This site on a HicB family protein from Eubacteriales poses a mixed chemical problem. Nonpolar side chains from a helix and neighbouring strands lie among several glutamates, so an antibody has to cover greasy surface without stranding charges away from water.

Target: MKNNYTYPAKIKRTVEEIVLEFVDFPNVIAIANSEEGLIEIAQEALALSILDCMDQGKEPPSASVVEEGAVYVHVWLPYYKNMAKEVYVKKTVTIPQWLDILAKENNVNFSACLVKGIKEELGI

Starting antibody Fv: VH: EVQLVESGGGLVQPGGSLRLSCAASGFTFRRSWMHWVRQAPGKGLEWVARILPKYGYTRYADSVKGRFTISADTSKNTAYLQMNSLRAEDTAVYYCAKGDYATALSGLDVWGQGTLVTVSS VL: DIQMTQSPSSLSASVGDRVTITCRASQDVSLFGKNALAWYQQKPGKAPKLLIYWGSNLQSGVPSRFSGSGSGTDFTLTISSLQPEDFATYYCQQTATVPWTFGQGTKVEIK

Folding the sequences together gives this model.
């Protein structure tokens, strides 16, 4: 199976939001408040649609050629496949002593907090 | 199974404040559009607000702009509606609902049971 | 804002009847060639349930006797053979632009 997929999409801007549709996945519609956020949402929506085809034993459609008004969205599929898998690794970190004491007194799960913090920083 | 459970409704005086919660389970919360929709007793449905939790994208109905704030805590899989400066016309059952991330504009596919807010002297 | 007007406000029908409910938008609700319109069923004391999205797409788990048609500003929900469990109020909703707006509802009573 291919790892890299690129599909044309069309964007329409309204007063309140930016909307994107994939030509080859007409049920896939993305909405965002900014162009940067729109592309990230569109990439994830596209990847999920490709994975759904594969789960059904189908080939994803061939990418259409759109001569005007298209934005081409690229995904590296392994990234999205691997996000659903949780393989844990050990990391050694340091935190301020006052925070360590409070966290231990309140039974904080350090691993869960670290995962949450990294996800927030990455916007995932 | 996908579930949405509202809480925090009750009786409040005009001008008061109330915070509603919507606890979500069975789906990827941060990648779903979360909505509040209300229904005054014996009346139709009124869309109130929405948020995309991952990005904090919000929109509000004109009737609640400046008074209500939708928010989300992805670590708790919970959406909130902070309601300030409440008026009698805000009396309604408040539903939490979700829309699909990848098929946006396809309506609200899962709804909670609703929580009643009564604004009365 | 887009106003949504349903007709009729209420109706009574017998089991087995074909029932139609109309919904008119004050402006075009199409986007990328799709109708951004949904239909909901609400039974007394319950939350609404999505029946139809994008004007004509049947939501998973909804009986095939329900169908949606129309485009642009004029839409129809059809129940091809009314069943006793279809007693409810039905709402249309546009999803084309914020604020999302609902029709006033149509109450269906079964004789």

All structures and binding effects here come from computation, not measurement. Numbering runs sequentially along each chain rather than following an antibody scheme. Antibody residues are marked heavy or light, and unmarked residues belong to the target.

## Trial 1: heavy L52T

Heavy L52, in CDR-H2, rests against I41 on the target helix. Scoring heavy L52T suggests poorer binding, so the starting design remains the current lead. Threonine makes no lasting contact, and heavy Y55 loses its hydrogen bond to E40. The shorter, more polar side chain probably cannot cover I41.

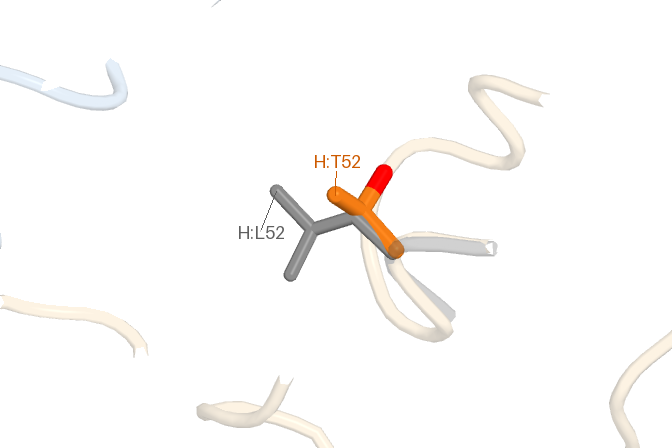
Heavy L52T, with the old binder laid onto the new pose and no target residue near enough to draw; close-ups show old side chains in gray, new ones in orange and target residues in blue. Here and below, any dashes link polar atoms that lie close in one sampled model; some don't hold up in repeat predictions, and the text doesn't count them.

## Trial 2: heavy A102V

Heavy A102, in CDR-H3, touches A45 and forms a backbone-to-backbone hydrogen bond with I29. Its replacement yields a binder predicted to grip more firmly, and this becomes the current lead. Valine keeps both interactions and reaches V28 and L48, while heavy T103 gains a hydrogen bond to the N27 backbone. With these particular neighbours, the added nonpolar contact probably helps.

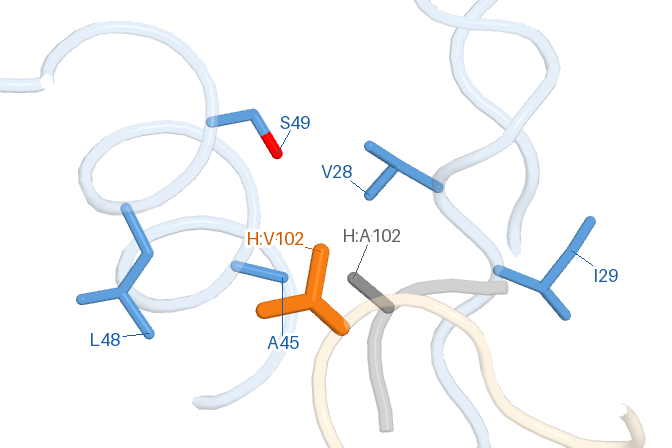
Heavy A102V with target V28, I29, A45, L48 and S49.

## Trial 3: light K34Y

Light K34, in CDR-L1, forms a salt bridge with E21, hydrogen-bonds to the P26 backbone and lies against P26 and I29. Variant light K34Y behaves as a compromised binder in the prediction and is dropped. Tyrosine retains only the I29 contact, and light F32 loses L20. Leaving E21 without a polar partner here is the likely cost.

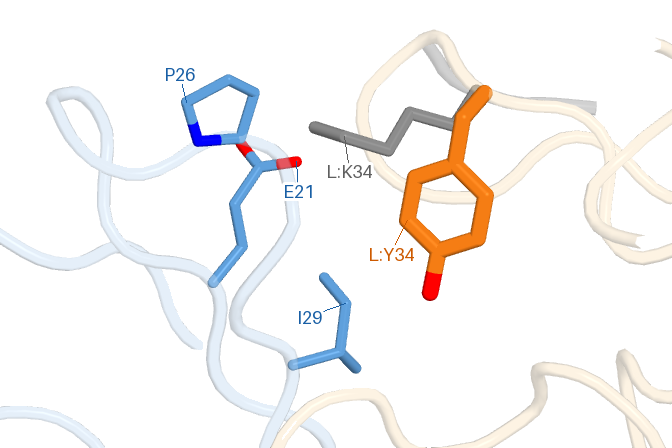
Light K34Y with target E21, P26 and I29.

## Trial 4: heavy R59K + heavy Y101F + light G33R

Heavy R59 engages E16 through a salt bridge and a hydrogen bond to its backbone. Heavy Y101 touches I41 and E44, hydrogen-bonding to the latter, and light G33 has no stable contact. Predicted binding goes up, and all three replacements enter the current lead.

Lysine preserves the E16 interactions. Phenylalanine gives up the hydrogen bond but extends to A45 and L48, while heavy V102 loses A45 and heavy Y55 switches its hydrogen bond from E40 to E44. The new arginine pairs with E21 and bonds to the V23 backbone. Both fuller helix coverage and the added charge pair are plausible causes, but no replacement can be credited alone.

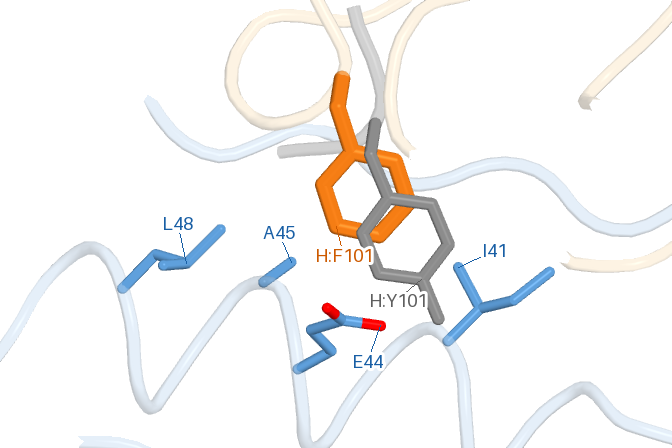
Heavy Y101F with target I41, E44, A45 and L48.

## Trial 5: heavy V102A

Heavy V102 now touches V28 and L48 and bonds to I29 through its backbone. Scoring the reversion suggests essentially unchanged binding, and valine stays. Alanine keeps only the backbone bond. Valine's earlier advantage evidently depends on context, perhaps because heavy F101 now covers A45 and L48.

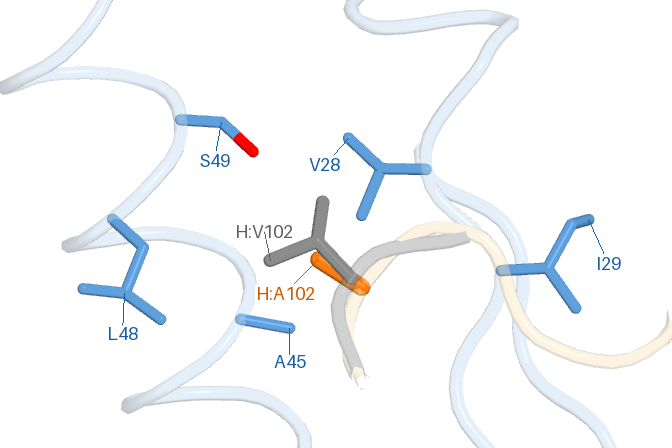
Heavy V102A with target V28, I29, A45, L48 and S49.

## Trial 6: heavy R50S + heavy Y57F + light L31I

Heavy R50 pairs with E17, heavy Y57 lies against A32, N33 and I41, and light L31 grazes V19. The resulting binder is expected to grip less firmly than the current lead and is set aside.

Serine loses the salt bridge, phenylalanine loses I41, and isoleucine only brushes K12 and V19. Heavy K59 shifts its salt bridge from E16 to E17. One lysine may be unable to serve both glutamates, though the three replacements cannot be separated.

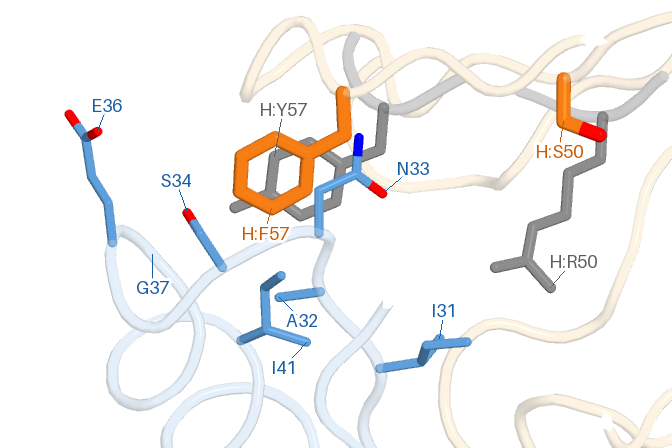
Heavy Y57F + heavy R50S with target I31, A32, N33, S34, E36, G37 and I41.

## Trial 7: heavy T103N

Heavy T103 sits against N27. The variant is modelled as equivalent to the current lead and is not kept. Asparagine only skims N27 and I29, suggesting that this side chain contributes little. Light R33 also loses its salt bridge to E21 without evident cost, possibly because light K34 still serves that glutamate.

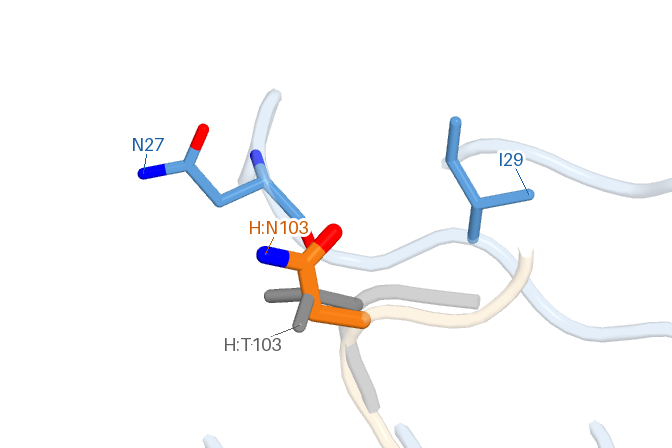
Heavy T103N with target N27 and I29, the old binder laid onto the new pose.

## Trial 8: heavy V102S

This replacement puts a small polar group where heavy V102 meets V28 and L48. Computed binding stays flat, so valine remains. Serine loses those contacts but keeps the backbone bond to I29. As with alanine, the main chain appears to matter more than the side chain in this background.

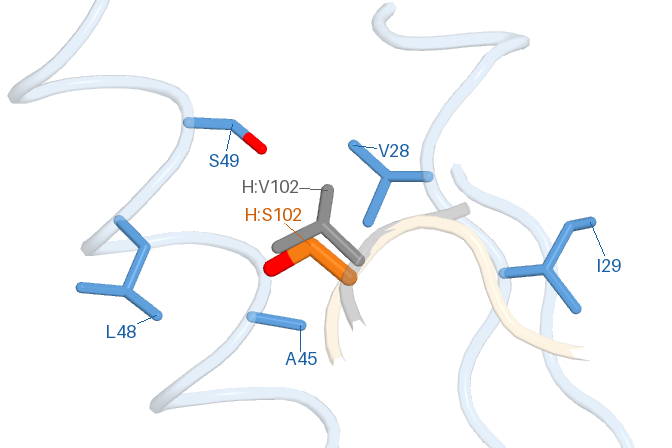
Heavy V102S with target V28, I29, A45, L48 and S49.

## Trial 9: heavy K54L + heavy V102Y + heavy T103Y

Heavy K54 forms a salt bridge with E44, heavy V102 touches V28 and L48, and heavy T103 meets N27. Scoring the combination suggests much poorer binding, and it is discarded.

Leucine makes no persistent contact. The tyrosines keep the old contacts, with heavy Y102 adding A45, but heavy L105 loses V19 and light W54 loses I29. The missing charge pair, crowding by two large rings, or both could be responsible.

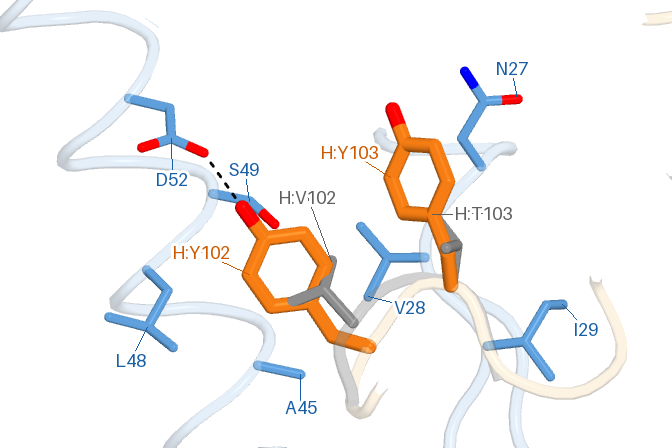
Heavy V102Y + heavy T103Y with target N27, V28, I29, A45, L48, S49 and D52.

## Trial 10: heavy Y57Q

Heavy Y57 leans on A32, N33 and I41. Glutamine yields a binder predicted to hold more firmly, which becomes the current lead. It gives up I41 but keeps A32 and N33 and adds a hydrogen bond to the N33 backbone. A flexible amide probably suits this exposed main chain better than a ring does.

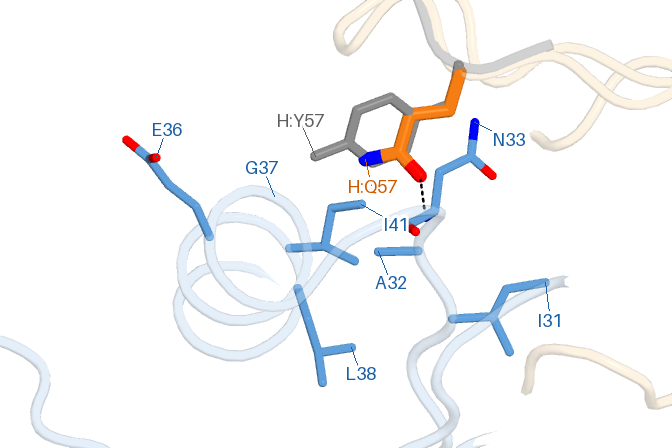
Heavy Y57Q with target I31, A32, N33, E36, G37, L38 and I41.

## Trial 11: light W100Y

Light W100, in CDR-L3, has no consistent contact with the target. The variant behaves like the current lead in the prediction, so tryptophan stays. Tyrosine touches and hydrogen-bonds to E17, while light T97 gains a bond to T14 and heavy R50 one to N33. These additions may merely replace bonds to water.

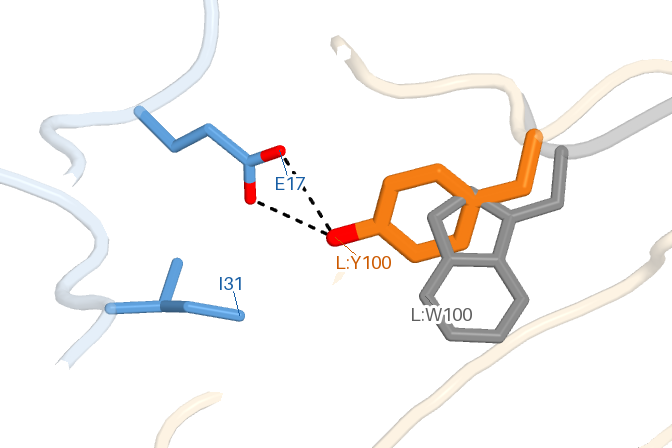
Light W100Y with target E17 and I31.

## Trial 12: heavy F101A + heavy L105V + light F32L

Heavy F101 covers I41, E44, A45 and L48, and heavy L105 touches V19 and I31. Light F32 spans the strand residues K10, I11, K12, V19, L20 and E21. Predicted binding falls sharply, and the current lead stands.

Alanine leaves the helix and just brushes I29. Valine trades V19 for I29, and leucine loses I11, V19 and L20. Shrinking all three probably uncovers too much nonpolar surface, although each one's share is unknown.

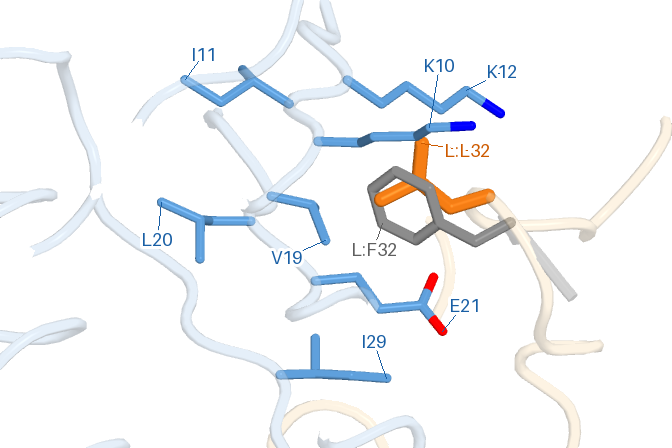
Light F32L with target K10, I11, K12, V19, L20, E21 and I29.

## Trial 13: light K34N

Light K34 pairs with E21 and bonds to the P26 backbone. Scoring light K34N suggests no real change in binding, and lysine is retained. Asparagine hydrogen-bonds to E21, as do the backbones of light F32 and light R33, while light F32 loses I11 and K12. Unlike tyrosine, asparagine keeps E21 partnered, which may explain the tolerance. However, tyrosine was tried before light R33 was present.

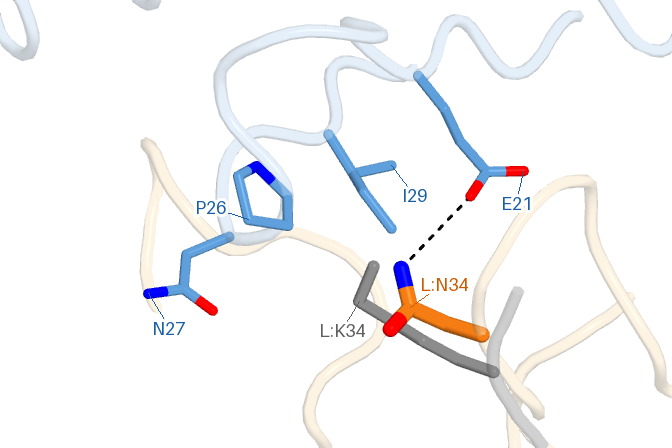
Light K34N with target E21, P26, N27 and I29.

## Trial 14: light T97I

Light T97 makes only glancing contact with E17. Isoleucine yields a binder expected to grip just as firmly, and it is not adopted. It finds no lasting partner, so this position probably lies too far out for added hydrophobicity to count.

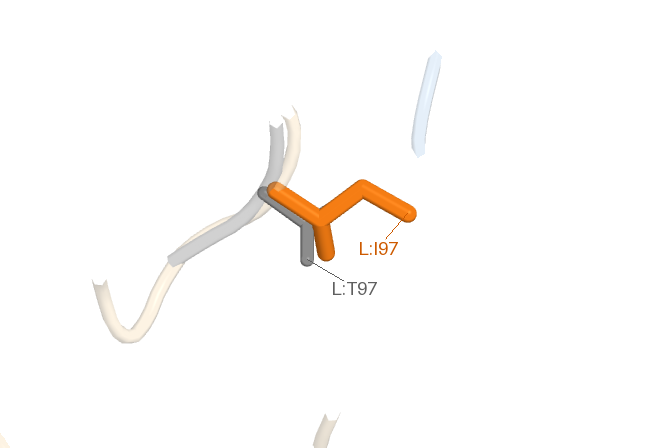
Light T97I, the old binder laid onto the new pose, with no target residue near enough to draw.

## Trial 15: light L31M

Light L31 rests against V19. The variant is computed to be equivalent to the current lead, so leucine stays. Methionine keeps V19 and also reaches K12, but touching a flexible lysine probably adds little.

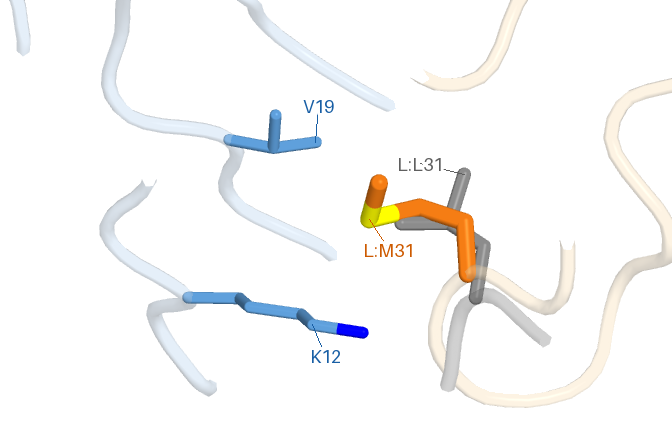
Light L31M with target K12 and V19.

## The resulting design

The best design is the lead from trial 10, carrying heavy Y57Q + heavy R59K + heavy Y101F + heavy A102V + light G33R. It is predicted to bind far better than the start, with a confidently modelled interface.

Final sequence: VH: EVQLVESGGGLVQPGGSLRLSCAASGFTFRRSWMHWVRQAPGKGLEWVARILPKYGQTKYADSVKGRFTISADTSKNTAYLQMNSLRAEDTAVYYCAKGDFVTALSGLDVWGQGTLVTVSS VL: DIQMTQSPSSLSASVGDRVTITCRASQDVSLFRKNALAWYQQKPGKAPKLLIYWGSNLQSGVPSRFSGSGSGTDFTLTISSLQPEDFATYYCQQTATVPWTFGQGTKVEIK

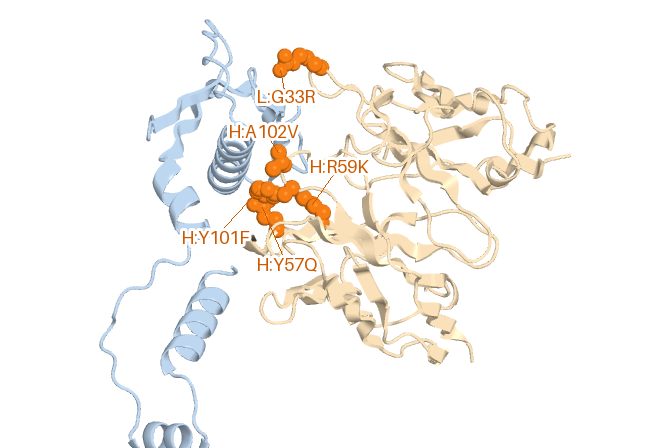
The final complex, target in pale blue and binder in pale orange, with side chains that differ from the start as orange spheres.

The predictions favor substantial nonpolar side chains at the core: heavy L52 on I41, heavy F101 along the helix, heavy L105 on V19 and I31, and light F32 across the strands. Only the first was tested alone. Heavy V102 and heavy A104 anchor CDR-H3 to I29 through backbone bonds, and alanine, serine or valine all serve at heavy 102 in the later background.

Around that core, the predictions favor positive partners for the glutamates: heavy R31 and heavy K54 for E44, heavy R50 for E17, heavy K59 for E16, and light R33 and light K34 for E21. With light R33 present, asparagine can stand in at light 34. Heavy 57 does best with glutamine, which bonds to the N33 backbone.

The models argue against shrinking the core side chains or putting tyrosine at light 34. On evidence from combined replacements only, they also discourage removing the charges at heavy 50 and heavy 54 or placing large rings at both heavy 102 and heavy 103. The replacements tried singly at light 31, light 97 and light 100 bring no predicted gain.